Biochemist: The target is a bacterial BON domain-containing protein: MSVYEIRVKGHLDPRWSAWFGGLAVTNEANGETFLTGEVVDQAALFGLLSKVYDLQLTLLSVRSVETDSPTERGSKGQTEGVSSHG

The starting minibinder is: SREEELRALYERLRTAAKNGRFEDMFVAFFQIHNLVRSEKELEEEIRVLKSFLEDPKVSEKVKYYLRKDLARVEKSDLAERRRRYEELQ

The two are predicted to dock like this:
Amino acid sequence: MSVYEIRVKGHLDPRWSAWFGGLAVTNEANGETFLTGEVVDQAALFGLLSKVYDLQLTLLSVRSVETDSPTERGSKGQTEGVSSHG
Amino acid sequence: SREEELRALYERLRTAAKNGRFEDMFVAFFQIHNLVRSEKELEEEIRVLKSFLEDPKVSEKVKYYLRKDLARVEKSDLAERRRRYEELQ
């Protein structure tokens, strides 16, 4: 399970968090929105992005945070630390 | 033009699918969907996805997601999607 950061163009009412499986909705001053939270695998990621599409949101990027720790200090992601059988 | 953007996105999809780069592949899938506006473009999307499914250099793990995406595309109703999108704006 990994934390993903999904960026879309435009703002989205934070009430849509439930639609995205509980991902936090953060509207940015620059006119973009972050959807952030834990995603268990690639199938769940595909489903979340399908929902972004169903709302006709413009998908800007998808990024995973490989660490299980909320601390991002020194994380380089060279290990499969987020993988349970890596 | 939109057609040139679609061609670029199809090339990104092809590269990501062959390399198993799922995040890039998913981004390309859904950016293509956002750009497709006509029945002719939808028919082309279906043809392209089917060609990747027939490509032996594409892994079965990648084809799993290609099939899911193709099923979504084949059920698309462009007019309904545009109407829902405009209601959300």

Structural biologist: Every structure and binding effect here is computed, not measured.

Biochemist: Binder H33 rests on target Y53, while binder R72 touches target S50 and Y53, hydrogen-bonds to that serine and forms a salt bridge with target D54. Does H33R+R72L tighten or loosen the modelled complex?

Structural biologist: It loosens it greatly, leaving no reliable pose. Losing the salt bridge may contribute, but the changes aren't separated. The start remains our working design.

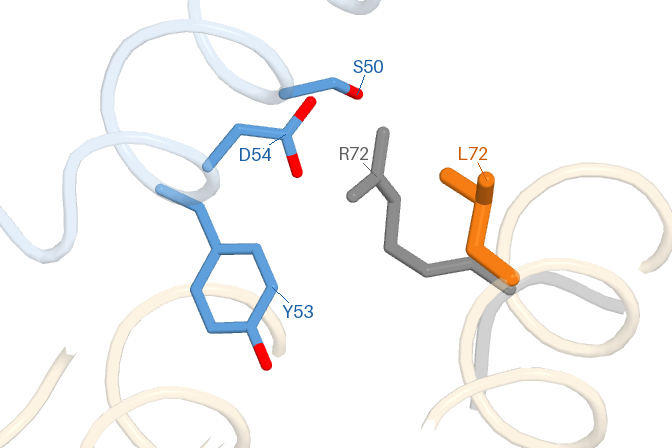
R72L overlaid on the earlier pose, with the old side chain gray, the new one orange, and target S50, Y53 and D54 blue. Here and below, any dashes link polar atoms that lie close in one sampled model; the text counts only contacts that most of the models share.

Biochemist: Should R72E alone, changing that partner of target D54, bind worse than the working design?

Structural biologist: Yes, far worse by prediction, with no trustworthy placement. Glutamate probably repels the aspartate that arginine attracts.

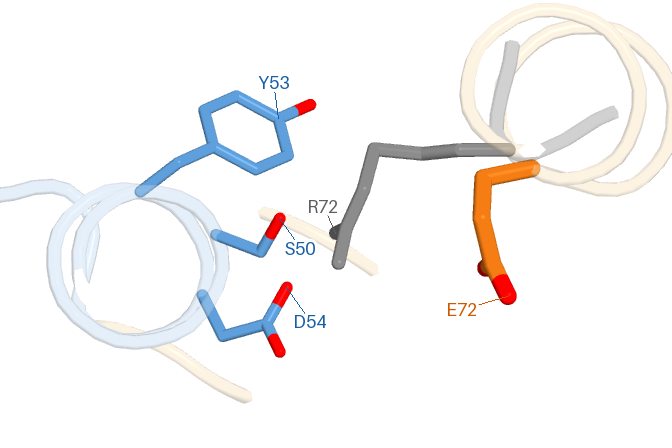
R72E overlaid on the earlier pose beside target S50, Y53 and D54.

Biochemist: I only have budget for improvements. Binder E43 has no steady target contact; does E43R qualify?

Structural biologist: It qualifies; predicted binding rises, and we carry it forward. The arginine makes no steady contact either. Elsewhere, binder Q31 gains a hydrogen bond to the target's L60 backbone while binder N34 and R72 lose hydrogen bonds, so the contacts offer no clear explanation.

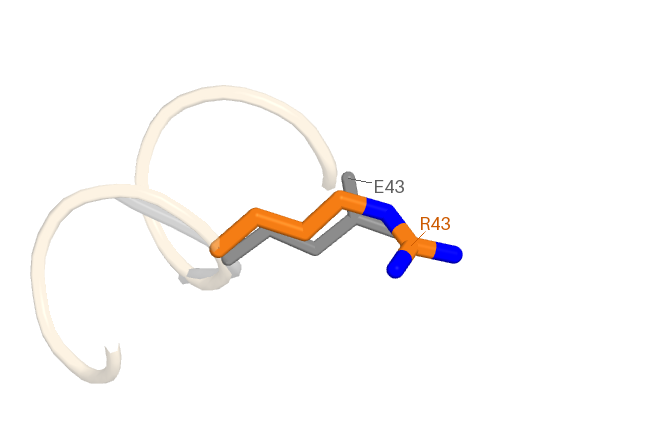
E43R, with no target residue close enough to draw.

Biochemist: Binder F22 lies against target Q42, and binder H33 against target Y53. Summarise the consequence of F22I+H33Q.

Structural biologist: Enhanced predicted binding, so both join the working design. Each keeps its partner, while binder K61 gains a hydrogen bond to target Q42 and binder R72 reaches target F46. Replacing the rings may let neighbours settle, though neither change can take sole credit.

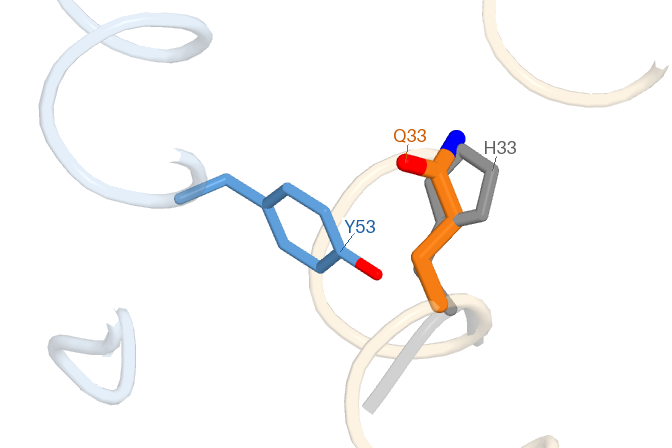
H33Q beside target Y53.

Biochemist: Binder F26 nestles among target Q42, L45, F46 and L49. Does F26L tighten or loosen the complex?

Structural biologist: It loosens the modelled complex greatly. Leucine reaches only target F46, the pose shifts, and binder F29 loses its contact with that ring. This hydrophobic patch seems to need phenylalanine's breadth.

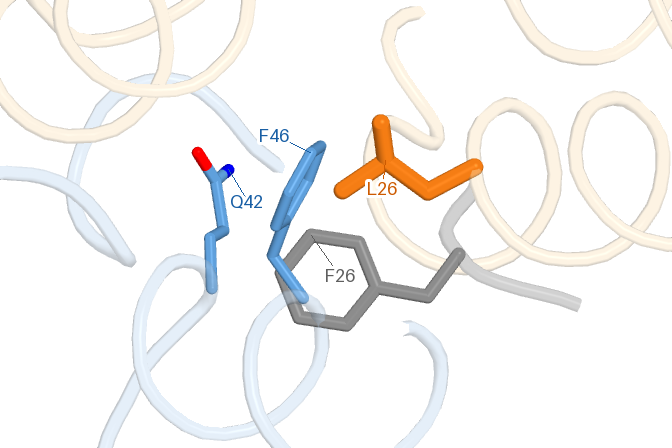
F26L with target Q42 and F46, the old binder overlaid on the new pose.

Biochemist: Binder K68, in helix 4, leans on target F46. Should K68E bind worse?

Structural biologist: Yes, it is predicted to be worse. Glutamate only grazes the ring, probably because its shorter, negatively charged side chain suits an aromatic surface less well.

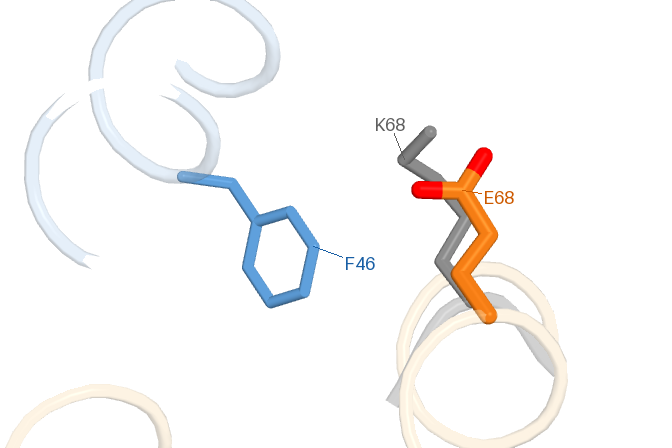
K68E beside target F46.

Biochemist: Binder R72 now touches target F46 and still pairs with target D54. Does R72E earn a place in this background?

Structural biologist: It doesn't; computed binding falls. Glutamate puts a negative charge near target D54, suggesting repulsion, and binder K61 loses its hydrogen bond to target Q42.

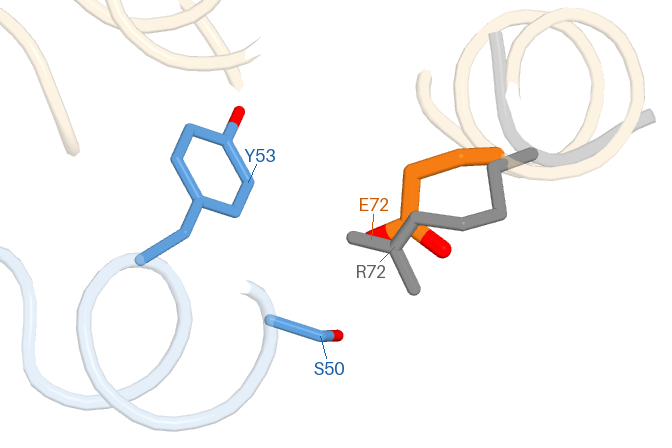
R72E with target S50 and Y53, the old binder overlaid on the new pose.

Biochemist: What follows from F26V, replacing the ring that spans target Q42, L45, F46 and L49?

Structural biologist: Sharply reduced predicted binding. Valine keeps only target L45 and F46, and hydrogen bonds to target Y4 and the target's L60 backbone disappear. It is probably too short to fill the space.

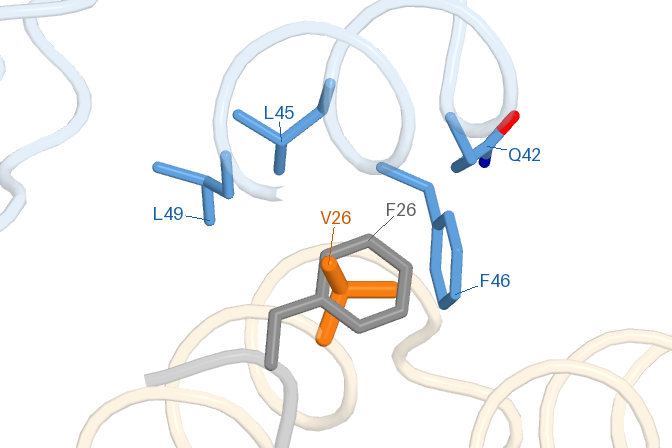
F26V among target Q42, L45, F46 and L49.

Biochemist: Binder F30, one turn along helix 2, contacts target F46, L49, S50 and Y53. Does F30Y tighten or loosen things?

Structural biologist: The modelled complex is far looser, with no dependable pose. Tyrosine adds only a hydroxyl, so I infer that the site lacks room or a hydrogen-bonding partner for it.

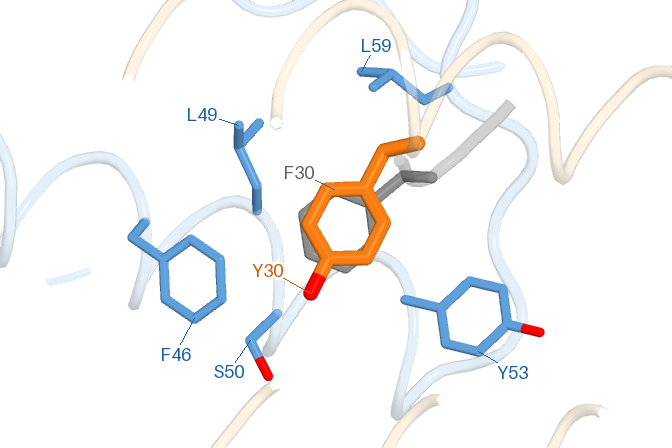
F30Y among target F46, L49, S50, Y53 and L59.

Biochemist: Binder F26 covers the patch around target L45 and F46, and binder K61 hydrogen-bonds to target Q42. Should the F26L+K61R mutant bind worse than the working design?

Structural biologist: Yes, weaker binding is expected. Leucine again touches only target F46, and arginine just brushes target Q42. Given F26L alone, the missing ring is the likelier cause.

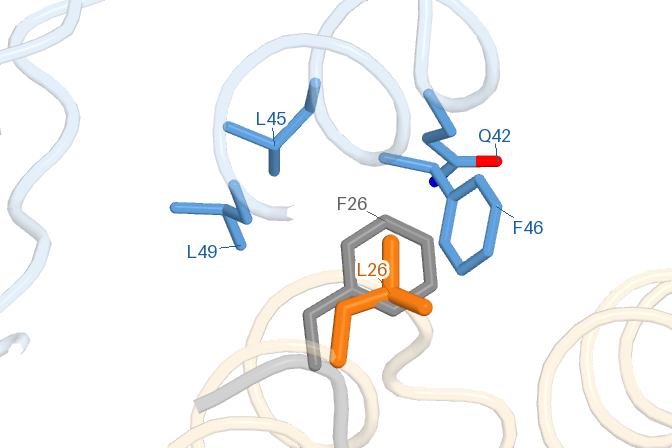
F26L among target Q42, L45, F46 and L49.

Biochemist: Binder F30 sits amid target F46, L49, S50 and Y53, while binder R84 touches target Q56. Does F30Y+R84W merit my budget?

Structural biologist: It doesn't; predicted binding drops steeply, and no credible pose emerges. F30Y does that alone, so we learn little about the tryptophan.

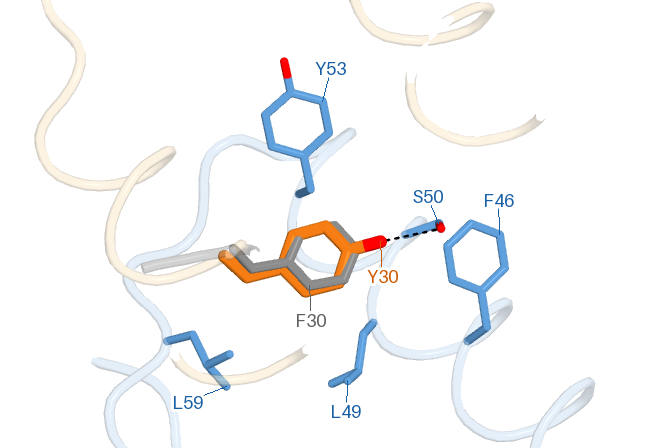
F30Y with target F46, L49, S50, Y53 and L59.

Biochemist: Binder Q33 rests against target Y53. Sum up Q33R.

Structural biologist: Greatly reduced computed binding, without a reliable pose. Histidine and glutamine both fit here, so arginine's length or charge may be the trouble. It may also have hurt the H33R+R72L mutant.

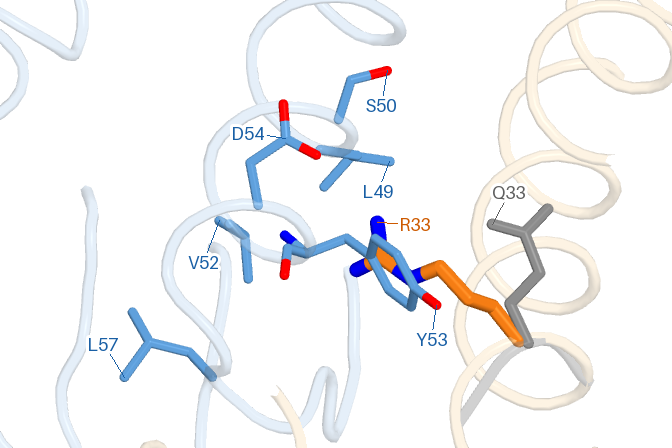
Q33R overlaid on the earlier pose near target S50, Y53, D54 and L57.

Biochemist: Binder I22 touches target Q42. Is the modelled complex tighter or looser with I22T?

Structural biologist: Much looser. Threonine keeps that contact, but the pose moves and binder F29 comes off target F46. Since phenylalanine and isoleucine both serve, this position probably needs hydrophobic bulk.

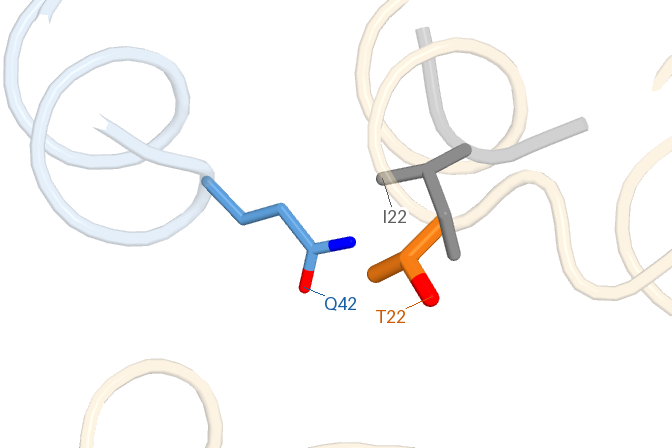
I22T beside target Q42.

Biochemist: Binder K61 donates a hydrogen bond to target Q42, and binder K68 lies on target F46. Should K61R+K68L bind worse?

Structural biologist: No, it is predicted to bind about the same, so the working design stays. Both contacts survive, plausibly because arginine also donates hydrogen bonds and leucine stands in for lysine's hydrocarbon stretch.

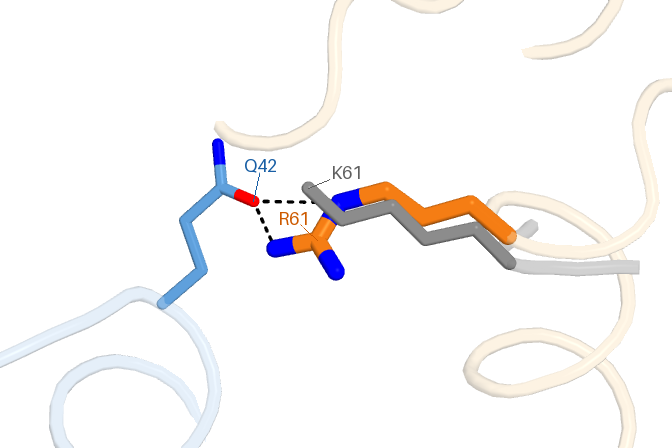
K61R beside target Q42.

Biochemist: Binder E87, in helix 5, only grazes target Q56. Does E87A qualify as an improvement?

Structural biologist: It does; predicted binding goes up, and the working design takes it. Alanine hardly touches target Q56 either. Binder R84 gains a hydrogen bond to target Y53, although binder F26 leaves target Q42 and the bond to the target's L60 backbone goes. Removing a nearby negative charge may free that arginine.

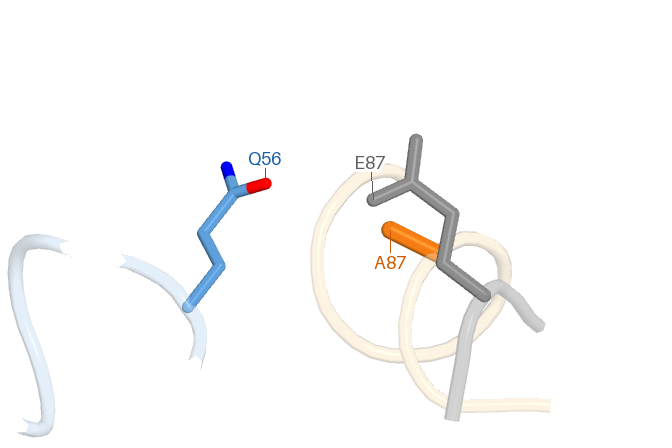
E87A beside target Q56.

Biochemist: Binder F26 now contacts target L45, F46 and L49. What is the consequence of F26L here?

Structural biologist: Much weaker predicted binding. Leucine holds only target F46. Binder E23 trades target Q42 and V62 for target L45, and binder V27 loses target L59, suggesting that the ring also keeps its neighbours seated.

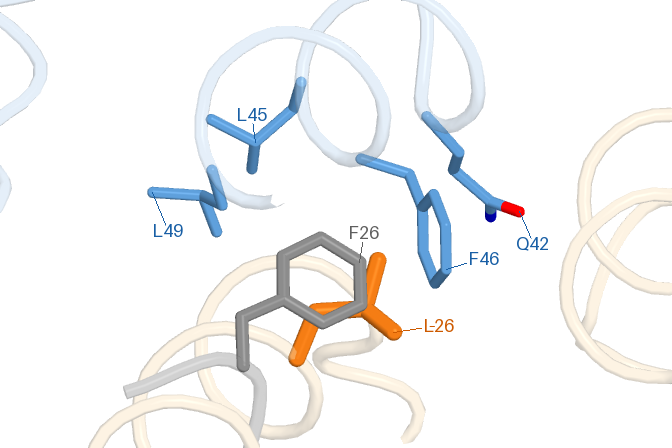
F26L with target Q42, L45, F46 and L49.

Biochemist: Binder K68 still rests on target F46. Does K68E now tighten or loosen the complex?

Structural biologist: It loosens the modelled complex. This time glutamate stays against the ring, while binder R84 loses a hydrogen bond to target Y53. Charge, more than reach, may therefore explain both K68E results.

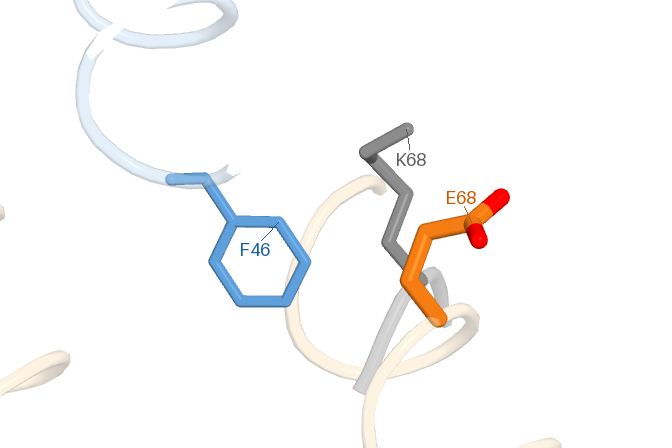
K68E with target F46.

Biochemist: Binder Q31 hydrogen-bonds to the target's L59 backbone, and binder Q33 touches target Y53. Should Q31W+Q33L bind worse?

Structural biologist: Yes, far worse in the prediction. Both contacts persist, yet binder E23 loses target Q42 and V62, and binder V27 loses target S61. Tryptophan's bulk or the lost polarity may disturb helix 2, but this mutant cannot say which change matters.

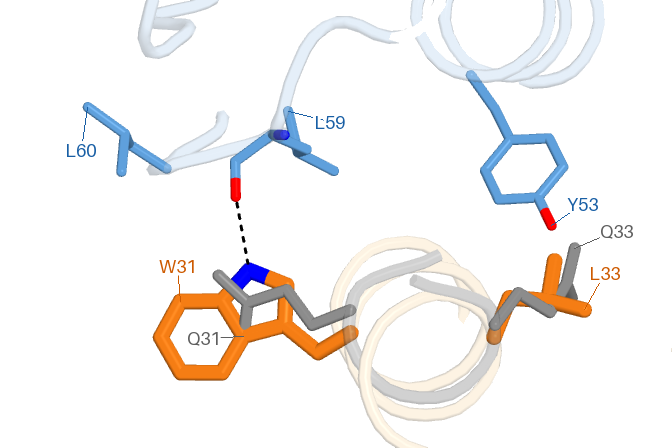
Q31W+Q33L with target Y53, L59 and L60.

Biochemist: Binder S38 sits in a loop without lasting target contact. Is S38T worth funding?

Structural biologist: It isn't; computed binding is flat. Threonine makes no steady contact either, so its extra methyl probably goes unused.

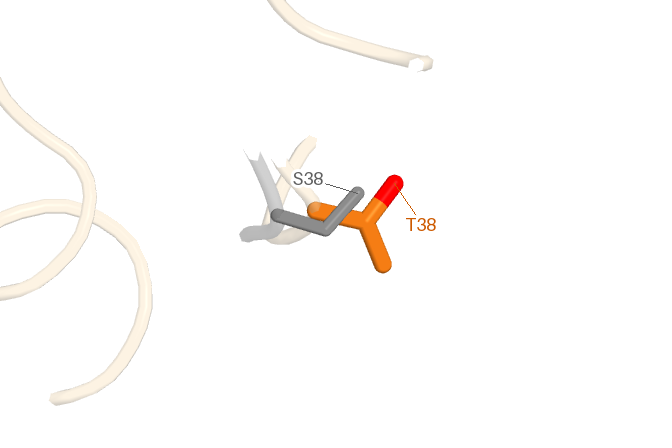
S38T, with no target residue near enough to show.

Biochemist: Which design comes out best?

Structural biologist: F22I+H33Q+E43R+E87A, predicted to bind far better than the start: SREEELRALYERLRTAAKNGRIEDMFVAFFQIQNLVRSEKELREEIRVLKSFLEDPKVSEKVKYYLRKDLARVEKSDLAERRRRYEALQ

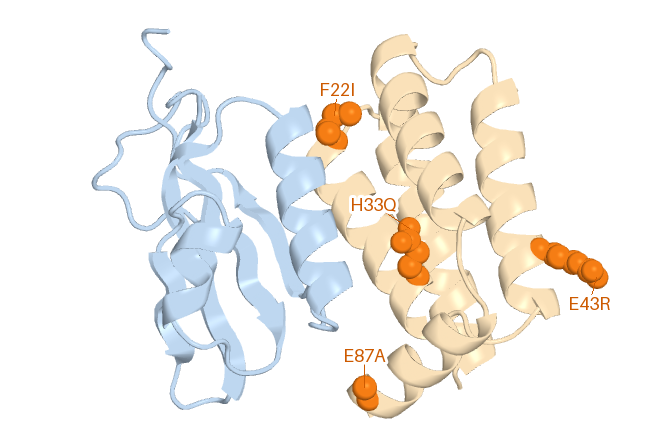
The final complex, with the target pale blue, the binder pale orange and the changed side chains as orange spheres.

Biochemist: What does this target want from a binder?

Structural biologist: The predictions favor a hydrophobic core on helix 2, with binder F26 and F30 covering target L45, F46, L49 and Y53. Alongside, they favor a hydrophobic side chain at binder position 22 and a moderately sized, uncharged one at 33. The best design also keeps binder E23 hydrogen-bonded to target Y4, and binder Q31 to the target's L59 backbone.

On helix 4, they favor binder R72 opposite target D54, a hydrogen-bond donor at binder position 61, and lysine or leucine at 68. Binder R43 and A87 appear to help indirectly, the latter perhaps by letting binder R84 reach target Y53.

In the binder, the predictions argue against smaller aliphatic residues at 26, tyrosine at 30, threonine at 22, arginine at 33, glutamate at 68 or 72, and the Q31W+Q33L pair.